Scientist: The target is a type II toxin-antitoxin system HicB family antitoxin from Pirellulaceae: MSYYVIIETDQGYTIAGVREGSNAETAAQEAGGVLIDDARYHTLEQALNVLSAMPSPFPSKAMG

The starting nanobody, numbered sequentially, is: EVQLVESGGGVVQPGGSLRLSCAASGSTVSGNILAWYRQAPGKQRELVALIASGDSTMSADSVKGRFTISRVNAKDTVYLQMNSLRPEDTALYYCYMLRRRGGRNYKYWGQGTLVTVSS

Predicted structure:
């Protein structure tokens, strides 16, 4: 992967990898989501660290 | 309480394979982010592989093409298939879960399982 992005899906925020020669919008589409901003993360670990610190955008799919 | 228990570590020769398992209890693995980290002696812990919702998987460049993360939701278990092992893969391997509940993210770590790659 050339870099990683954070996307919003119907399951909440997640990480998508962007392949060499591709772009962030294509990666988001392939992962079933939309970009939340223009940030690009150099490593998967950087992306996960950011994601883990973000509040969930869906305070619960209220399973109970 | 949520617990993650790794197993499957051991000693293997270079070029060999191992499959690590991480059994979750107190939470499902479905809908959460699961990952494997490793920590070699004298080094910082590093992320090696991640599986997100919808079973999208990603690996760190250092293990790309050699390690594959997967999960079986019905068993609440995550796996790391490690192929073409090298001495530099020697480390304590940790299972990690980022659990999404009630609008918050909760972080859970397993105890680790040791992988030694030595001739």
């Amino acid at each position: 992967m050339s870099y990683y992005v954070i996307i919003e899906t119907d399951q909440g925020y997640t990480i998508a990898g962007v392949r060499e020669g591709s772009n962030a919008e294509t990666a988001a589409q392939e992962a079933g989501g939309v970009l939340i901003d223009d940030a690009r993360y150099h490593t998967l670990e950087q992306a996960l660290n950011v994601l883990s610190a973000m509040p969930s955008p869906f305070p619960s799919k209220a399973m109970g | 309480e949520v617990q993650l228990v790794e197993s499957g570590g051991g000693v293997v020769q270079p070029g060999g394979s191992l499959r690590l398992s991480c059994a979750a209890s107190g939470s499902t693995v479905s809908g959460n982010i699961l990952a494997w980290y490793r920590q070699a002696p004298g080094k910082q812990r590093e992320l090696v592989a991640l599986i997100a919702s919808g079973d999208s998987t990603m690996s760190a460049d250092s293990v790309k093409g050699r390690f594959t993360i997967s999960r079986v939701n019905a068993k609440d278990t995550v796996y790391l298939q490690m192929n073409s092992l090298r001495p530099e893969d020697t480390a304590l391997y940790y299972c990690y879960m980022l659990r999404r509940r009630g609008g918050r993210n909760y972080k859970y770590w397993g105890q680790g399982t040791l992988v030694t790659v030595s001739s």

Colleague: All effects on binding here are estimated from modeled structures, and neither has been checked by experiment.

Scientist: What does Y96R+K107Y do in the binder's CDR3?

Colleague: It is predicted to be deleterious. The pair trades an aromatic ring for a positive charge and vice versa, but neither this candidate nor the starting design docks reliably, so contacts cannot explain it.

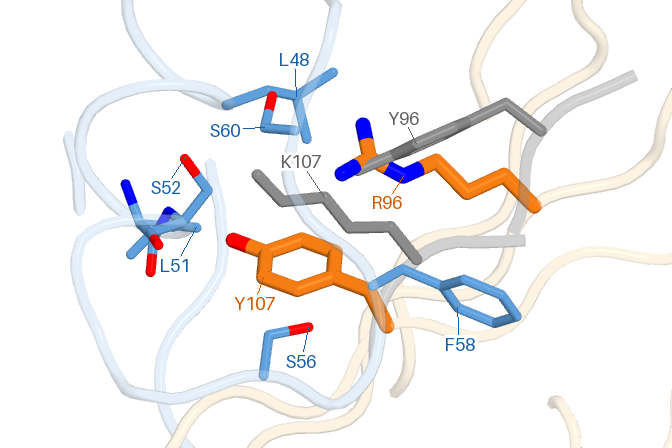
Y96R+K107Y with target Leu48, Leu51 and Ser52; old side chains are gray, new ones orange and target residues blue. Dashes in these pictures mark polar contacts in a single prediction; the description keeps to bonds found in a majority of the models.

Scientist: And Y96V by itself?

Colleague: That is also predicted to be deleterious. Valine removes the ring and hydroxyl, though with the binding arrangement still uncertain, their role is unclear.

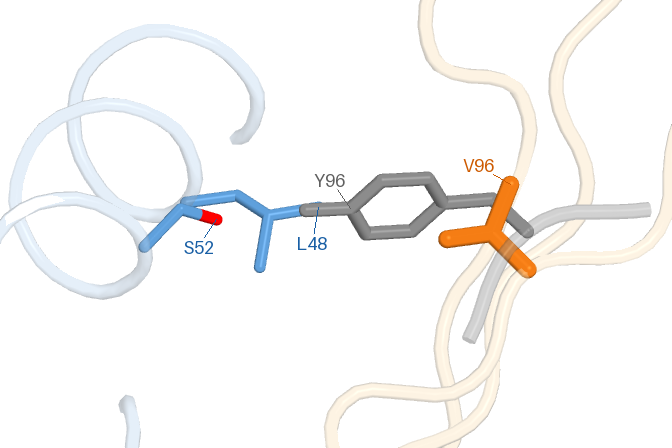
Y96V with target Leu48 and Ser52.

Scientist: What about S59F+G103F, in CDR2 and CDR3?

Colleague: The prediction is neutral. Two added aromatic side chains still give no dependable placement on the target.

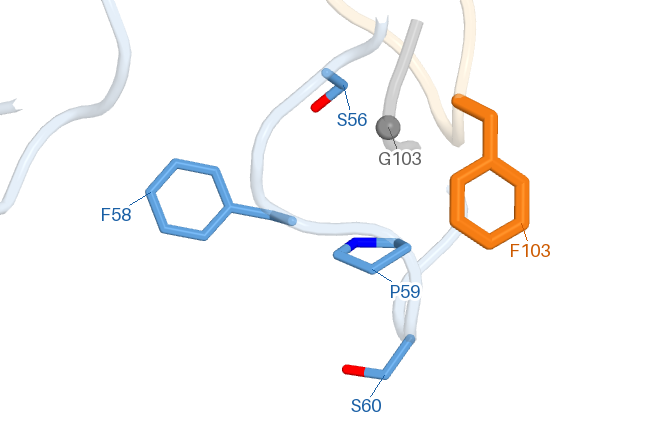
G103F with target Ser56, Phe58, Pro59 and Ser60.

Scientist: How does L98F+N105D fare in CDR3?

Colleague: It is predicted to be deleterious. It enlarges a hydrophobic side chain and turns an amide into an acid, but the complex is too uncertain to interpret either change.

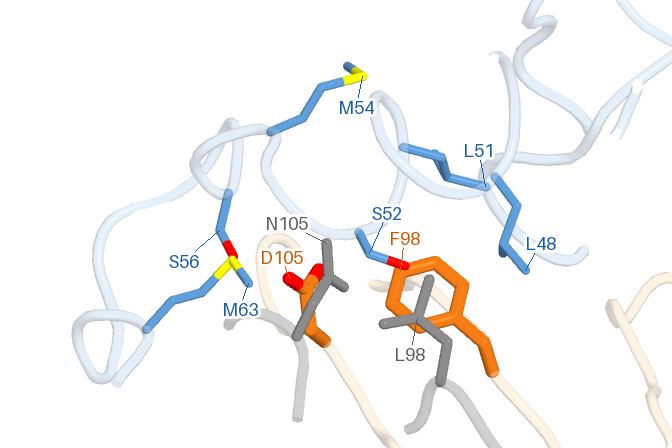
L98F+N105D with target Leu51, Ser52 and Met54.

Scientist: And G102W+K107T, in the same loop?

Colleague: Predicted to be neutral. Adding a bulky ring and removing a charge leaves the docking unresolved, so the starting design remains the baseline.

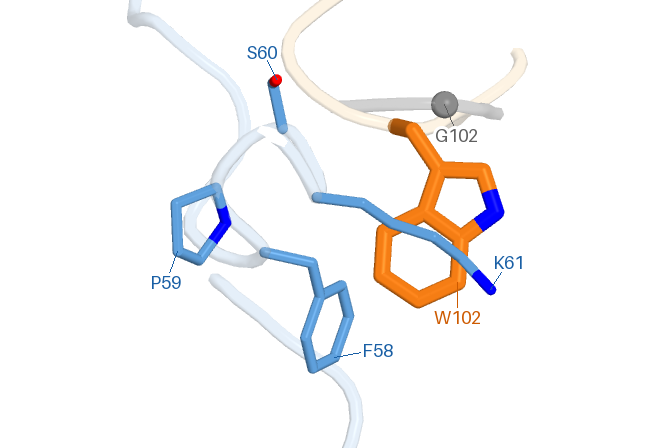
G102W with target Phe58, Pro59, Ser60 and Lys61.

Scientist: What happens with S53A in CDR2?

Colleague: It is predicted to be beneficial and becomes the baseline. The binder now has a credible placement, with its Ala53 grazing target Gln11. So light a contact explains little; losing the serine hydroxyl may be what matters.

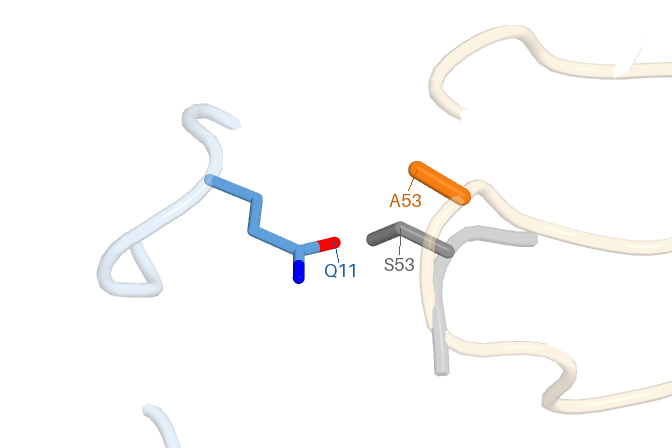
S53A with target Gln11.

Scientist: On that baseline, what does Y96H do?

Colleague: It is predicted to be strongly deleterious. Binder Tyr96 only brushes target Leu48 and Ser52, yet with the smaller, more polar histidine, reliable docking disappears. Those faint contacts do not account for so large an effect.

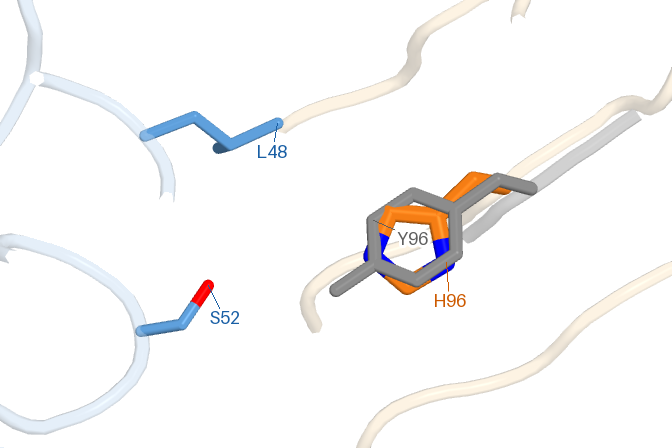
Y96H with target Leu48 and Ser52.

Scientist: How about A52Q in CDR2?

Colleague: That is predicted to be strongly beneficial, and it joins the baseline. Binder Ala52 hardly reaches target Thr14, whereas Gln52 lies against Thr14 and Ile15 and hydrogen-bonds to the Ile15 backbone. A longer side chain ending in an amide seems well suited to this strand.

Other contacts shift too. Binder Ile33 now meets target Leu51, and the binder's Gly102 backbone bonds to target Ser60. Meanwhile, binder Arg100 leaves target Leu51 and Ser56, and binder Gly103 loses its backbone bond to Ser56.

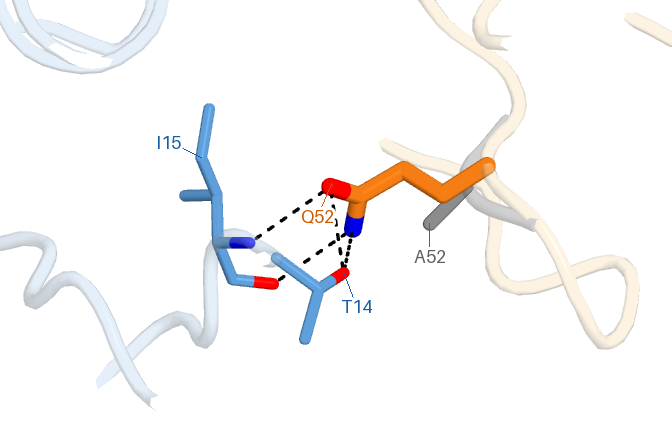
A52Q with target Thr14 and Ile15.

Scientist: What does R100L do in CDR3?

Colleague: The change is predicted to be deleterious. Binder Arg100 hydrogen-bonds to the backbone of target Tyr13, while leucine finds no consistent contact. Its lack of a side-chain hydrogen-bond donor is a likely reason.

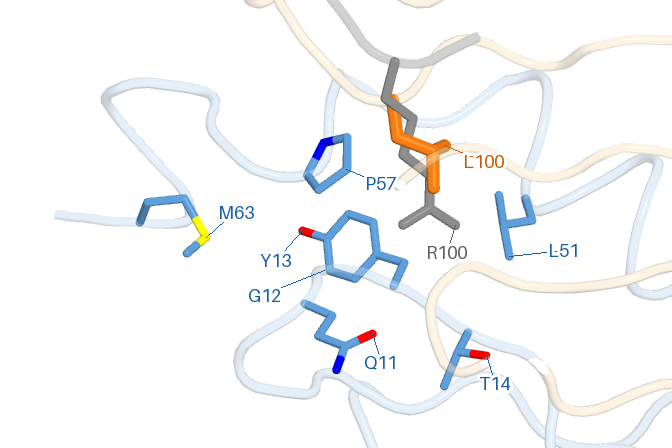
R100L with target Gly12, Tyr13 and Thr14.

Scientist: And Q52E?

Colleague: Strongly deleterious, by prediction. Glutamate has nearly glutamine's shape, but it only skims target Thr14 and Ile15, and the backbone bond is gone. Probably the strand needs the amide's donor, which a charged carboxylate lacks.

The binder also loses contacts from Ile33, Gly102 and Lys107 to target Leu51, Ser60 and Ser52, respectively. A new backbone bond from binder Ser59 to target Tyr4 does not compensate, nor does binder Arg100 returning to target Leu51 and Ser56.

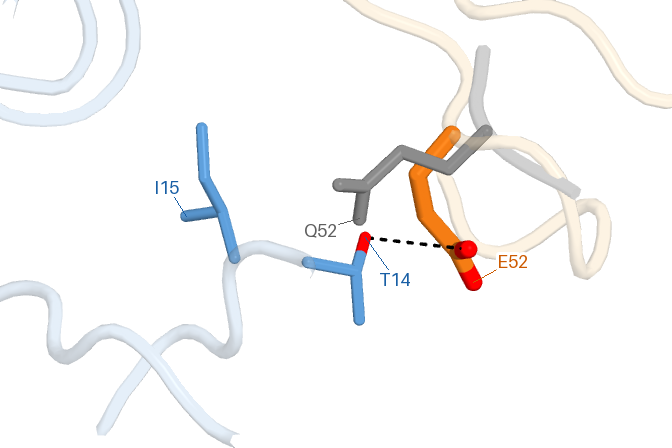
Q52E with target Thr14 and Ile15.

Scientist: What comes of A53V+L98F?

Colleague: This candidate is predicted to be deleterious. Binder Val53 rests on target Gln11 as alanine does in the baseline, and binder Phe98 adds target Leu51 to leucine's contact with Ser52. However, the binder's framework Tyr37 loses target Leu48. Extra bulk may disturb the fit, though neither change can be singled out.

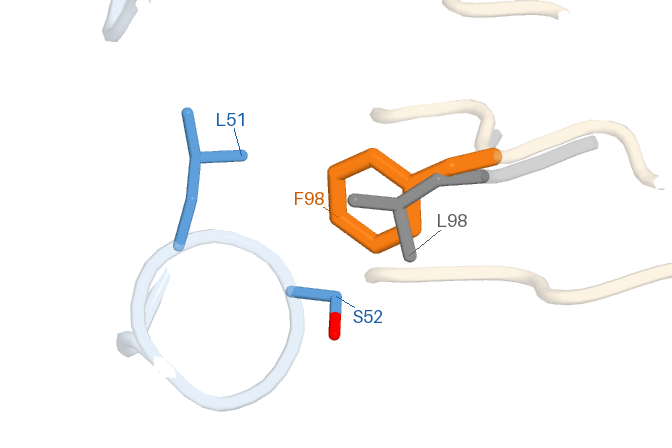
L98F with target Leu51 and Ser52.

Scientist: What about A53G?

Colleague: It is predicted to be neutral, so alanine stays. Glycine gives up most of the packing against target Gln11, while the binder's Gly54 backbone gains a bond to that residue and its Gly102 loses the one to target Ser60. These shifts may roughly cancel.

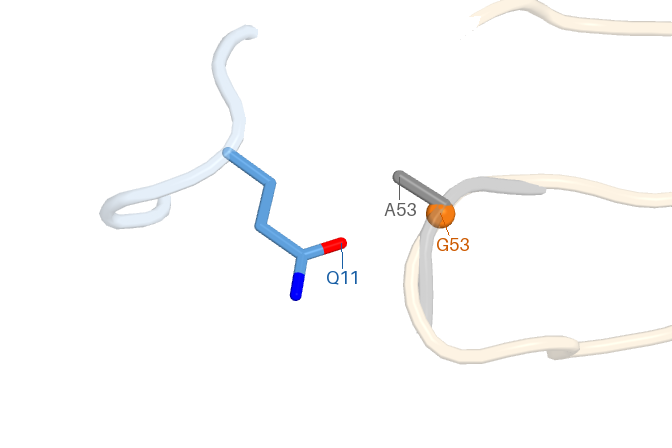
A53G with target Gln11.

Scientist: How does N105G fare in CDR3?

Colleague: It is predicted to be strongly deleterious. Binder Asn105 hydrogen-bonds to the backbones of target Leu51, Ser52 and Met54, where a helix gives way to a loop. Glycine makes no lasting contact, suggesting that the amide anchors CDR3 by capping the helix end.

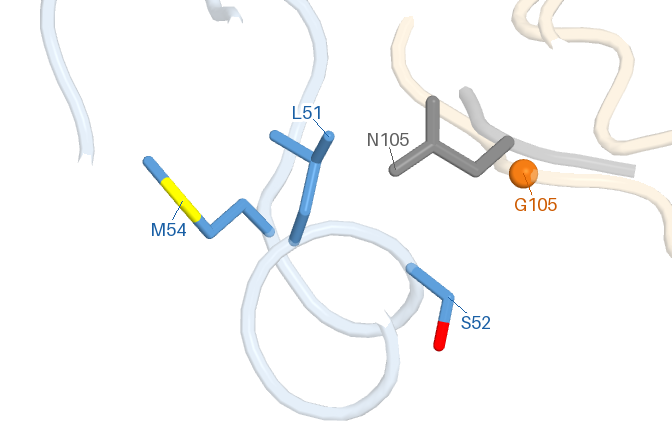
N105G with target Leu51, Ser52 and Met54.

Scientist: And M58S in CDR2?

Colleague: The predicted effect is strongly deleterious. Binder Met58 nestles among target Tyr4, Ile15, Ala16 and Leu44. Serine keeps only Leu44, and binder Ile33 also loses target Leu51. A short polar side chain probably leaves this hydrophobic patch poorly covered.

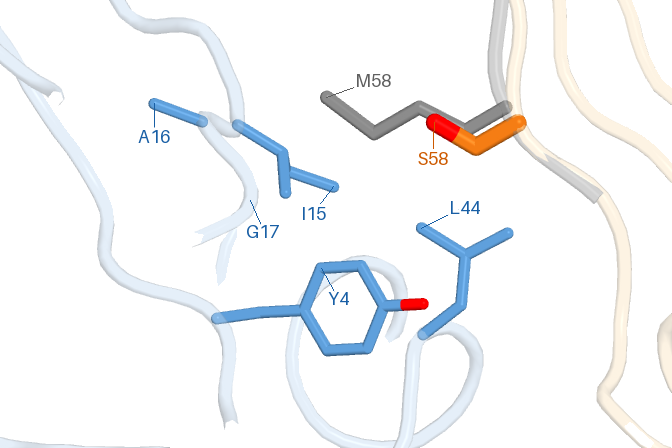
M58S with target Tyr4, Ile15, Ala16 and Leu44.

Scientist: What does Y96F+G102P do?

Colleague: Together they are predicted to be deleterious. Binder Phe96 brushes target Leu48 and Ser52 just as tyrosine does. Binder Pro102 loses glycine's backbone bond to target Ser60, and binder Asn105 loses its bond to target Ser52. Proline's rigidity may distort the loop, but the missing tyrosine hydroxyl could also contribute.

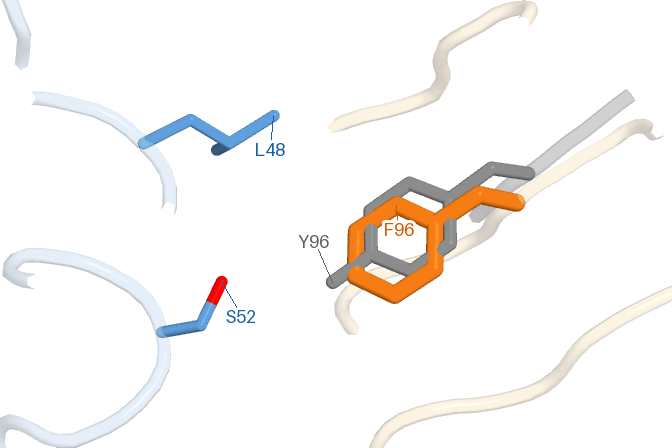
Y96F with target Leu48 and Ser52.

Scientist: What about I33L+R100Q, in CDR1 and CDR3?

Colleague: The pair is predicted to be beneficial, and both enter the baseline. Binder Gln100 keeps arginine's bond to the target Tyr13 backbone and adds packing against Gly12, Tyr13 and Phe58. Binder Leu33 meets target Leu48, where isoleucine meets Leu51. Elsewhere, binder Leu50 loses target Leu48, and binder Gly102 loses its bond to target Ser60. The shorter donor at position 100 may fit more snugly, but the credit cannot be divided between the changes.

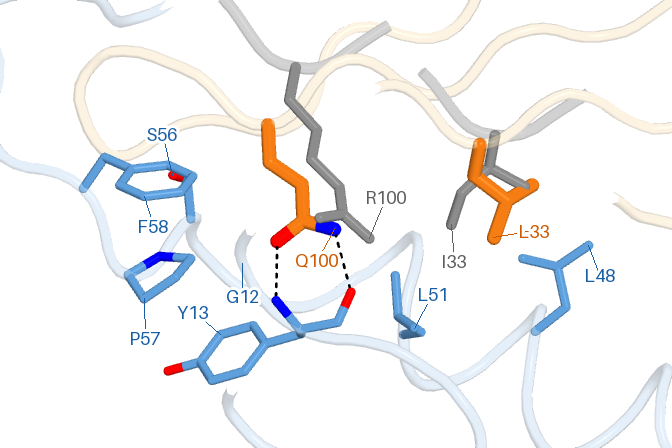
I33L+R100Q with target Gly12, Tyr13, Leu48, Leu51 and Phe58.

Scientist: How does M58L compare?

Colleague: It is predicted to be neutral, and methionine stays. Leucine retains target Tyr4, Ile15 and Leu44 but misses Ala16, while binder Gln100 loses its packing against target Gly12 and Tyr13. A hydrophobic side chain of similar size apparently covers enough of the patch.

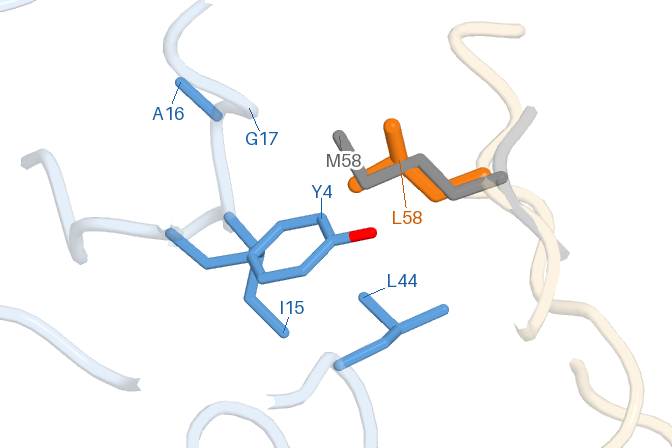
M58L with target Tyr4, Ile15, Ala16 and Leu44.

Scientist: And L50H+L98I, in CDR2 and CDR3?

Colleague: That is predicted to be strongly deleterious. In the baseline, binder Leu50 rests against target Leu44, and binder Leu98 against target Leu51 and Ser52. The candidate no longer docks reliably. Polar histidine may suit Leu44 poorly, or isoleucine's branching may upset the fit to the helix.

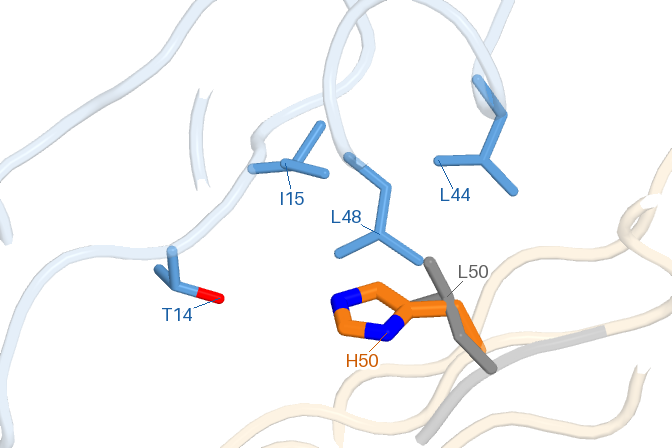
L50H with target Thr14, Ile15, Leu44 and Leu48.

Scientist: Which design is best overall?

Colleague: The one carrying I33L+A52Q+S53A+R100Q. Together these changes are predicted to be strongly beneficial relative to the start, and the interface is modeled with confidence.

Its sequence is: EVQLVESGGGVVQPGGSLRLSCAASGSTVSGNLLAWYRQAPGKQRELVALIQAGDSTMSADSVKGRFTISRVNAKDTVYLQMNSLRPEDTALYYCYMLRQRGGRNYKYWGQGTLVTVSS

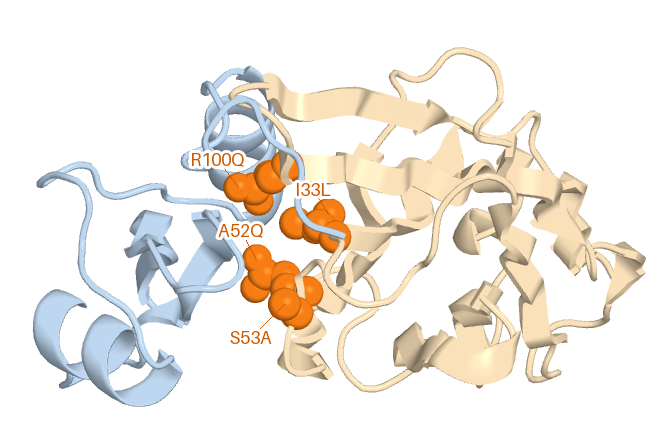
The final complex, with the target pale blue, the binder pale orange and side chains that differ from the start as orange spheres.

Scientist: So what does this target want from a binder?

Colleague: The predictions favor neutral amides that reach the target's backbone: binder Gln52 to target Ile15, binder Gln100 to target Tyr13, and binder Asn105 to the helix end around target Ser52. The backbones of binder Arg101 and Gly103 add bonds to the target loop around Ser56.

They also favor hydrophobic cover. Methionine or leucine at binder position 58 suits the patch around target Ile15 and Leu44, while binder Leu33, Tyr37, Leu47, Leu50 and Leu98 line the target helix. Binder position 53 does best with alanine or glycine, and position 96 with tyrosine, although its contacts do not show why.

They disfavor an acid at binder position 52, a short polar residue at 58, and removing the side-chain hydrogen-bond donor at 100 or 105.